# Mutations in a minibinder against an ArnR1-like protein

The target was an ArnR1-like winged helix-turn-helix domain-containing protein from Bacillaceae.

Target sequence: MSTLVEKKVNNVLNIVNSEGNIKRSHLTSVVKERKDMYFTSIFSLDDLVELVVIKGLLEKNNDILSITEKGKKFVERA

Starting binder sequence: FELTWEEFEKLLRAVAKLDDPKAKKFFTGLVTRLAVAFKKAIEAAEGGDGEESEELEELKEEFKNLQAAFHFYAHIPDD

The two are predicted to dock like this:
Amino acid sequence: MSTLVEKKVNNVLNIVNSEGNIKRSHLTSVVKERKDMYFTSIFSLDDLVELVVIKGLLEKNNDILSITEKGKKFVERA
Amino acid sequence: FELTWEEFEKLLRAVAKLDDPKAKKFFTGLVTRLAVAFKKAIEAAEGGDGEESEELEELKEEFKNLQAAFHFYAHIPDD
């Protein structure tokens, strides 16, 4: 059973993977349209992105996000 | 589930055991931010009739989300 956090991670990784790379601002726009991607000021989208970058699932270069090989393996397991 | 200061202490102890300083800083910051919000919510409730607030209920859910984020981090292999 996946947690709400893991579901959000999967959704973010799938969005970035489908785009190849993506501006952080564009990710915000895409996420804003999804009701299952609710965030708060305590644990925001920025916090979720930072978590997955720390874990090595995404790379962040300035404002550009791209998926790592580890990230691709993570989402392809589904 | 009852959110207490003991729950915050348990999570901070677990976070303190992390080896990665970026992860430790990240989680310490999140837990601290929530603890401050929880303290403010409790102090506001003390001024009332002890009635449960929606703000306090939201903080309980946020704590569960932080626990889930920590477990997600801790259970994904480093490779």

All structures and binding outcomes here are predictions from modelled interfaces, not measurements.

## The binder's C-terminal loop and helices 2 and 3

Step 1 was N65→L + I76→T. N65 had grazed target L4, V5 and F43, while I76 lay against target K55 and F74. With these mutations, the binder was predicted to bind about equally well. L65 settled against target L4 and F43, and T76 kept the isoleucine's contacts, including a backbone hydrogen bond to K55. The starting sequence remained the working design.

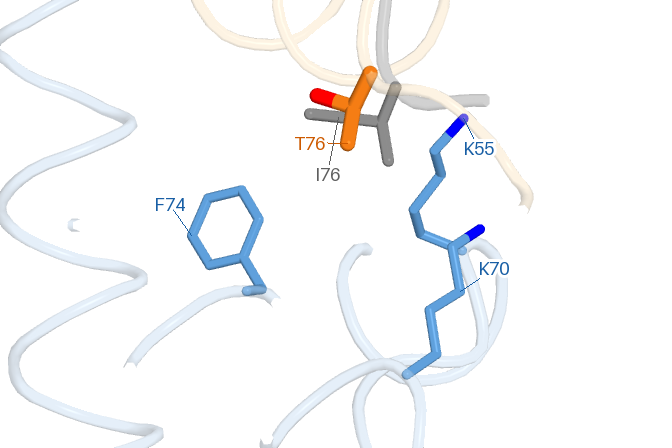
I76→T with target K55, K70 and F74, showing the old side chain in gray, the new one in orange and target residues in blue. Each close-up shows one of several predicted models, with close polar atoms joined by dashes; the discussion ignores those that don't recur across predictions.

Step 2 was F27→Y + R33→E + D78→Y. F27 had touched target L51, R33 target I42 and D47, and D78 target K55. Against the working design, the variant was predicted to be a far poorer binder and was discarded. It could not be placed reliably on the target. Removing the salt bridges to D47 and K55 and putting a negative charge near D47 may have contributed.

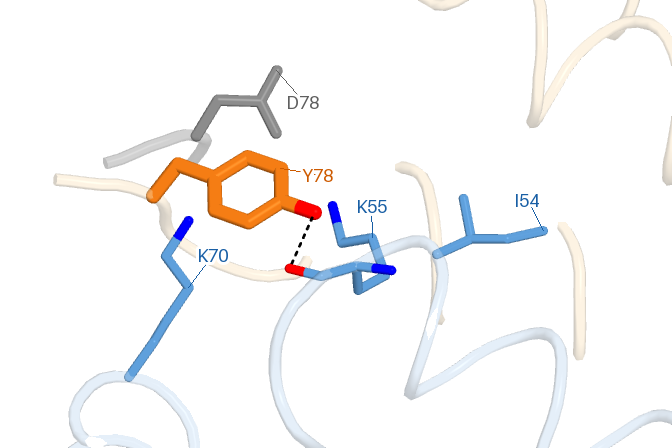
D78→Y with target I54, K55 and K70.

Step 3, R33→Q + A68→S, replaced the same arginine and an alanine resting on target T3 and V5. Predicted engagement remained steady, and neither mutation was kept. S68 touched V5 and Q33 made no lasting contact, suggesting that the arginine's salt bridge was dispensable.

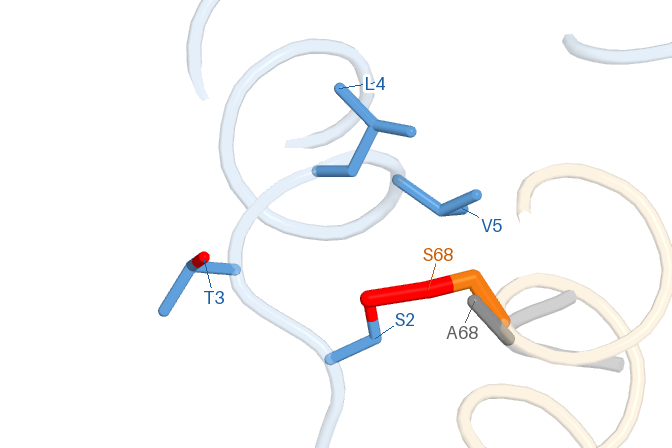
A68→S with target S2, T3, L4 and V5.

Step 4 was L34→I + P77→A. L34 had contacted target I42, and P77 had a backbone hydrogen bond to target K70. The pair was predicted to be affinity-neutral and was set aside. Both interactions survived, and A77 also reached target K55, L57 and F74 without evident benefit.

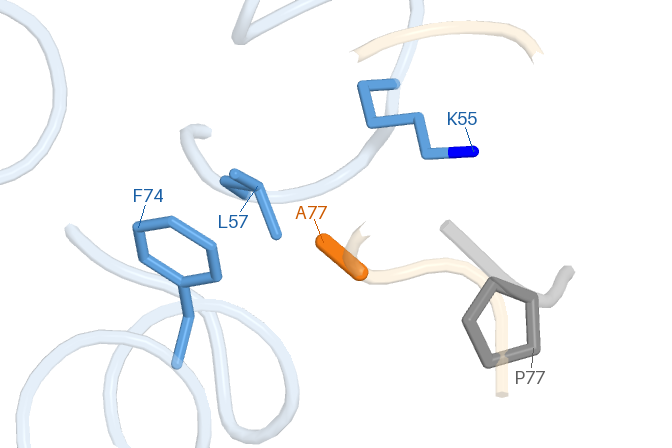
P77→A with target K55, L57 and F74, the old binder superimposed on the new pose.

## Around the target's Y38–F43 loop and the adjoining helix

Step 5 was E7→N + E62→T + N65→H. E7 had no stable contact, E62 touched target T40 and I42, and N65 grazed target L4, V5 and F43. Introducing these gave tighter predicted binding, and the variant became the working design.

H65 nestled against target L4, Y38 and F43 and hydrogen-bonded to K8. T62 kept a hydrogen bond to target T40, binder E58 gained hydrogen bonds to target S41, and N7 stayed unengaged. Histidine's polar ring plausibly suited this mixed aromatic and charged patch, although no mutation was tested alone.

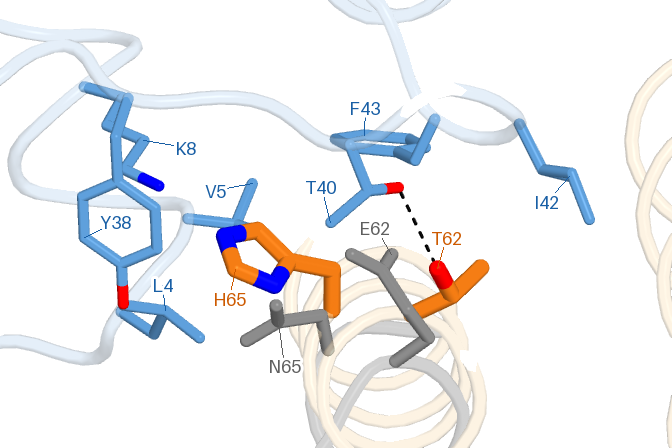
N65→H + E62→T with target L4, K8, Y38, T40, I42 and F43.

Step 6 was E61→L + D78→E. E61 had lain against target Y38 and T40, hydrogen-bonding to Y38, while D78 formed salt bridges with target K55 and K70. When the binder took on this pair, modelled engagement was preserved, and the working design stood. L61 retained the packing, suggesting that it mattered more than the hydrogen bond. E78 had only a backbone hydrogen bond to K70.

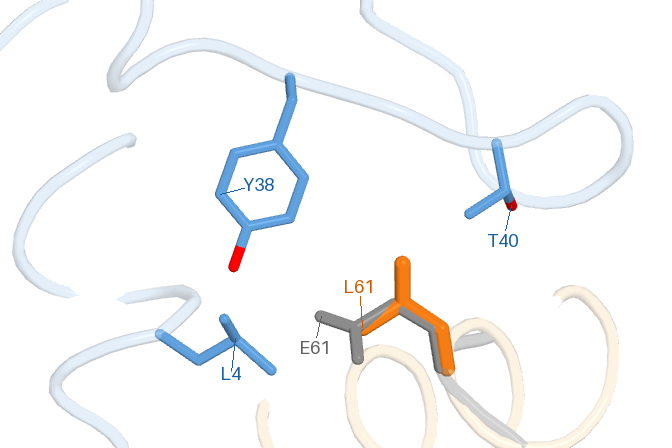
E61→L with target L4, Y38 and T40.

Step 7 was R33→Y + L59→F. R33 had paired with target D47, and L59 had brushed target I42. With these mutations, the binder was expected to bind worse, and both were dropped. Neither ring found a firm contact, and binder E58, E61 and A69 each lost an interaction. Since glutamine had been tolerated at 33, added bulk seemed a likelier cause than the missing salt bridge.

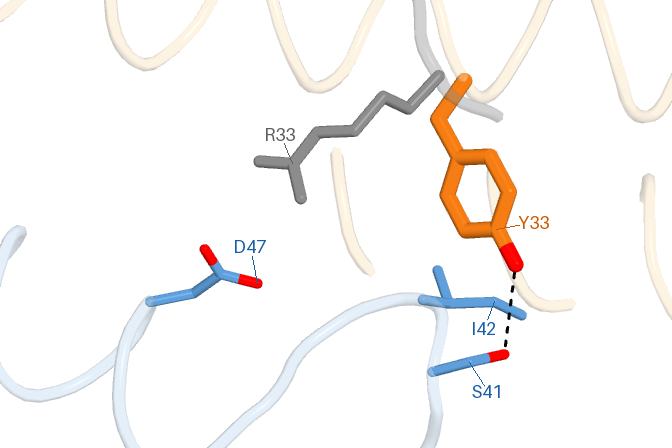
R33→Y with target S41, I42 and D47.

Step 8 was F26→Q + A69→I. F26 had covered target D47, E50, L51 and I54, and A69 sat against target V5 and F43. Relative to the working design, this was predicted to make a poorer binder and was rejected. Q26 hydrogen-bonded to D47 but lost E50 and I54, while I69 additionally reached target L48 and L51. Reduced coverage at 26 or crowding at 69 could have been responsible.

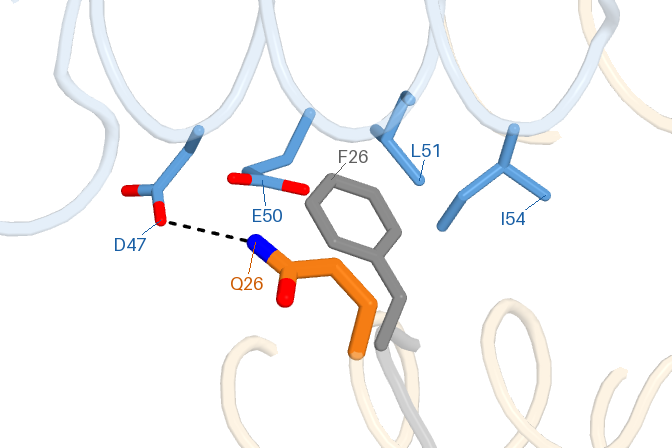
F26→Q with target D47, E50, L51 and I54.

Step 9, F26→I + E58→A + E61→K, replaced that phenylalanine and the two glutamates contacting target Y38, T40 and S41. Predicted engagement faded, and the variant was dropped. I26 reached only target E50 and L51, and neither A58 nor K61 held a stable contact. Losses on both the target's helix and its loop may have contributed.

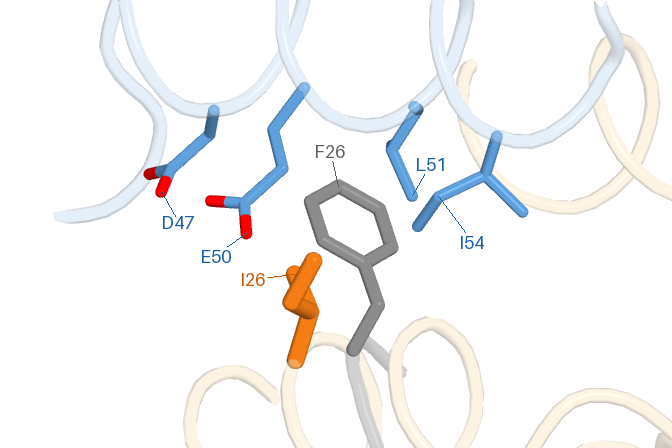
F26→I with target D47, E50, L51 and I54.

Step 10 was A45→E + H65→M + D78→N. A45 had no lasting contact, H65 met target L4, K8, Y38 and F43, and D78 paired with target K55 and K70. The combination was computed to be affinity-neutral and was not adopted. M65 lay against target L4, F39 and F43, so nonpolar packing may have substituted for histidine's interactions. N78 replaced the salt bridges with hydrogen bonds.

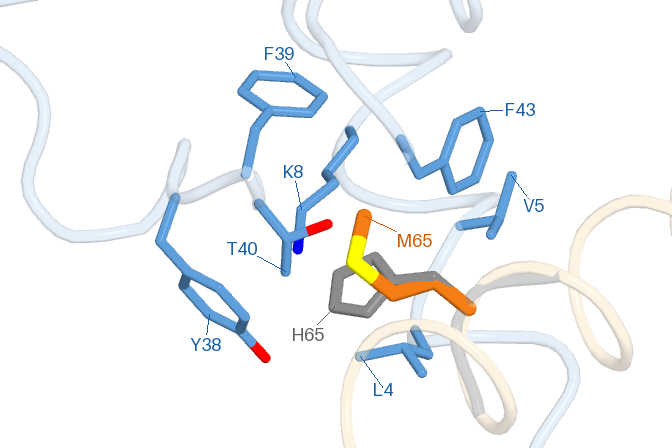
H65→M with target L4, K8, Y38, F39 and F43.

Step 11 was L34→I + T62→K + K64→A. L34 and K64 had grazed target I42 and L4, respectively, while T62 hydrogen-bonded to target T40 and touched I42. Introducing these gave looser predicted binding, and none was kept. I34 and K62 both contacted I42, and A64 still grazed L4. K62 hydrogen-bonded to target S41 while binder E58 lost its bonds there, suggesting that the long lysine displaced a useful partner.

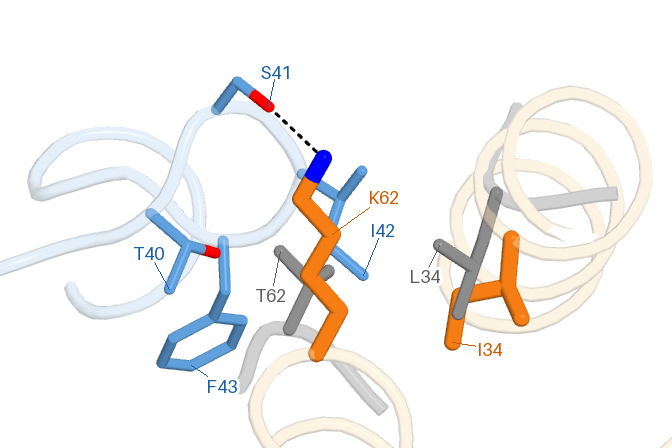
T62→K + L34→I with target T40, S41, I42 and F43.

## The target's N-terminal helix and neighboring surfaces

Step 12 was A23→G + A68→S. A23 had brushed target I54, and A68 rested on target V5. When the binder took on this pair, predicted engagement was enhanced, giving a new working design.

G23 still only brushed I54, but S68 hydrogen-bonded to the backbone of target L4 and V5, and binder L66 gained contact with target F43. A small hydroxyl can satisfy exposed backbone groups near the start of a helix. The same serine had made no such bonds in step 3, so any benefit probably depended on the surrounding sequence.

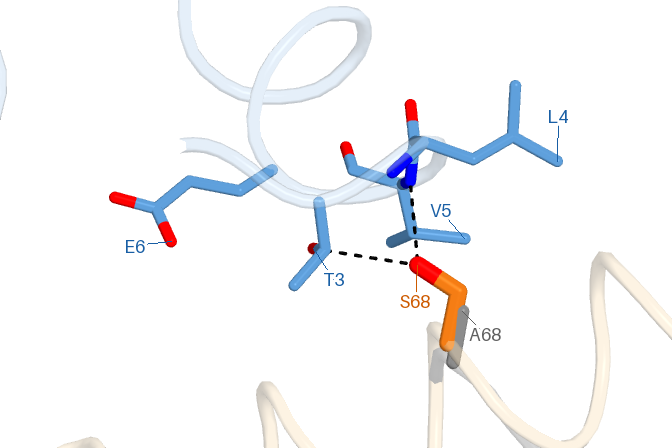
A68→S with target T3, L4, V5 and E6.

Step 13 was Q67→R + F72→L. Q67 had no stable contact, whereas F72 touched target V5, E6, V9, L51, L57 and F74. With these mutations, the binder was predicted to bind better, and both entered the working design.

R67 remained unengaged, and L72 gave up target L51 and L57. However, binder L34, H65 and Y73 gained contacts with target I42, V5 and I54, respectively. The smaller leucine may have let the helices seat more closely.

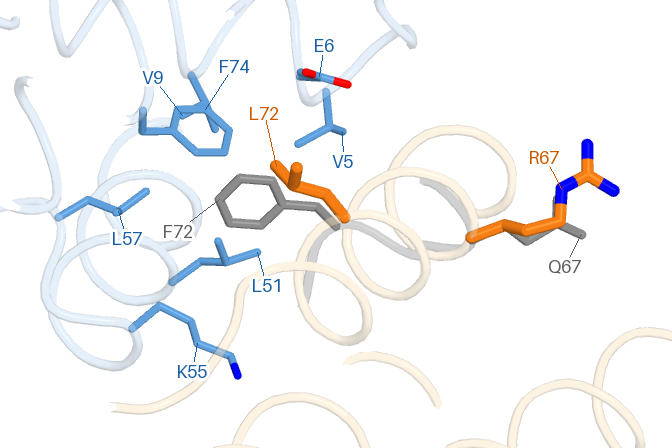
F72→L + Q67→R with target V5, E6, V9, L51, L57 and F74.

Step 14 was K64→D + H71→A. K64 had skimmed target L4, and H71 had no lasting contact. Against the working design, the variant was predicted to be a poorer binder and was discarded. The new residues were equally peripheral, and although binder L34 lost target I42, the contacts offered no clear explanation.

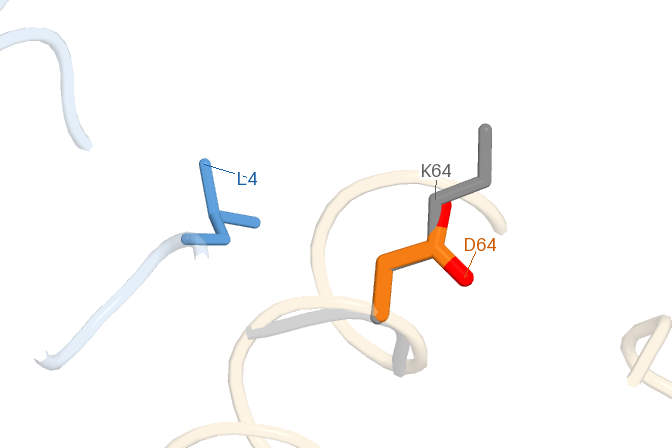
K64→D with target L4.

## Around target L51, K55 and F74

Step 15 was F26→V + I76→T. F26 had spanned target D47, E50, L51 and I54, and I76 lay against target K55, L57 and F74. Modelled engagement weakened, and the pair was rejected. V26 retained only E50 and L51, and T76 only K55. Threonine's tolerance in step 1 pointed toward the lost ring at 26, although T76 had kept target F74 on that occasion.

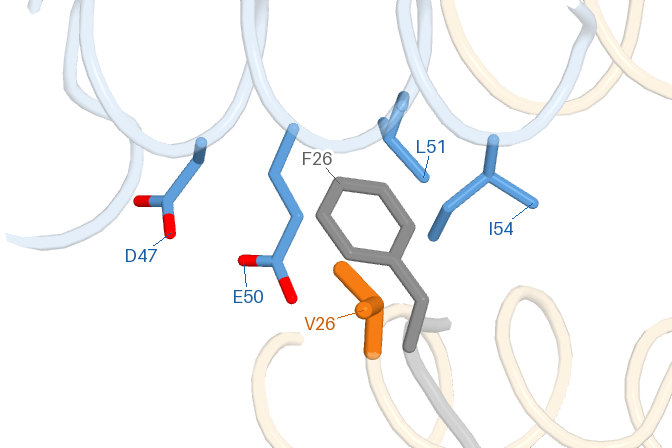
F26→V with target D47, E50, L51 and I54.

Step 16, E61→T + I76→E, replaced the glutamate on target Y38 and T40 and the same isoleucine. The pair was predicted to be affinity-reducing and was dropped. T61 lost Y38, while E76 kept a backbone hydrogen bond to target K55 and formed a salt bridge with target R77. That new pairing apparently did not compensate for packing lost at the two positions.

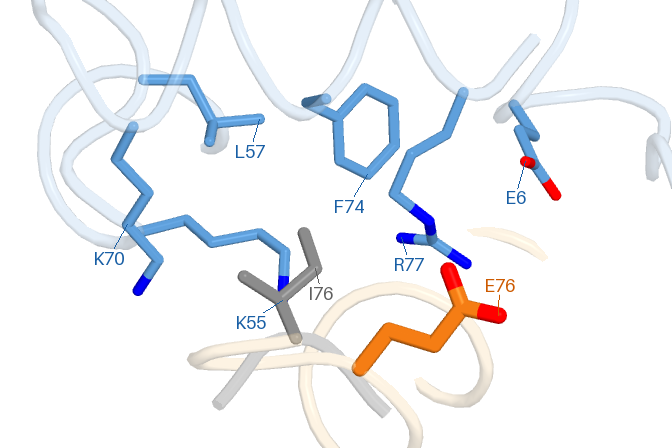
I76→E with target K55, L57, F74 and R77.

Step 17 was E61→A + L72→F. E61 had contacted target Y38 and T40, and L72 target V5, E6, V9 and F74. Introducing these gave looser computed binding, so the working design stood. A61 only grazed T40. F72 regained target L51 and L57, but the contacts that binder L34, H65 and Y73 had acquired in step 13 disappeared. This supported a better fit for leucine, though shortening residue 61 may also have mattered.

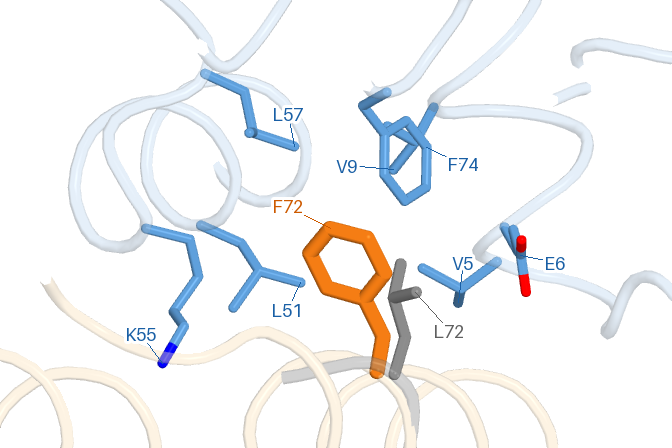
L72→F with target V5, V9, L51, L57 and F74.

## The interface as a whole

The best design came from step 13 and carried E7→N + A23→G + E62→T + N65→H + Q67→R + A68→S + F72→L. Its interface was modelled with confidence, and it was predicted to bind far better than the starting binder.

Final binder sequence: FELTWENFEKLLRAVAKLDDPKGKKFFTGLVTRLAVAFKKAIEAAEGGDGEESEELEELKETFKHLRSAFHLYAHIPDD

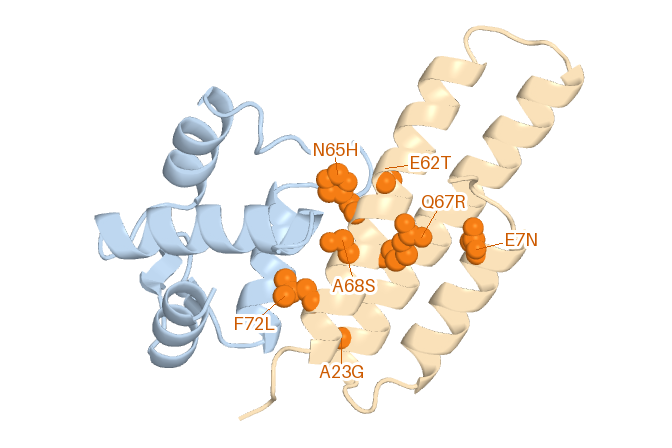
The final complex, with the target in pale blue, the binder in pale orange and side chains that differ from the start as orange spheres.

Because mutations always came in groups, the preferences at individual positions are inferences. The predictions favored a largely nonpolar core, with the broad ring of binder F26 across target D47, E50, L51 and I54, and binder L30, L34, L66 and A69 around target I42 and F43. They preferred leucine to phenylalanine at binder position 72, against target V5, V9 and F74. Binder Y73 and I76 extended this packing around target K55.

Around that core, the predictions favored polar side chains of suitable reach: binder E58 for target S41, a short T62 for target T40, and S68 for the backbone of target V5. Histidine or methionine suited binder position 65, and glutamate or leucine could cover target Y38 and T40 from position 61. The salt bridges of binder R33 and D78 appeared replaceable.

The predictions disfavored combinations that removed the binder's ring at 26, placed glutamate or tyrosine at 33, lost the packing of 61 on target Y38, put lysine at 62, replaced K64 or introduced a negative charge at 76.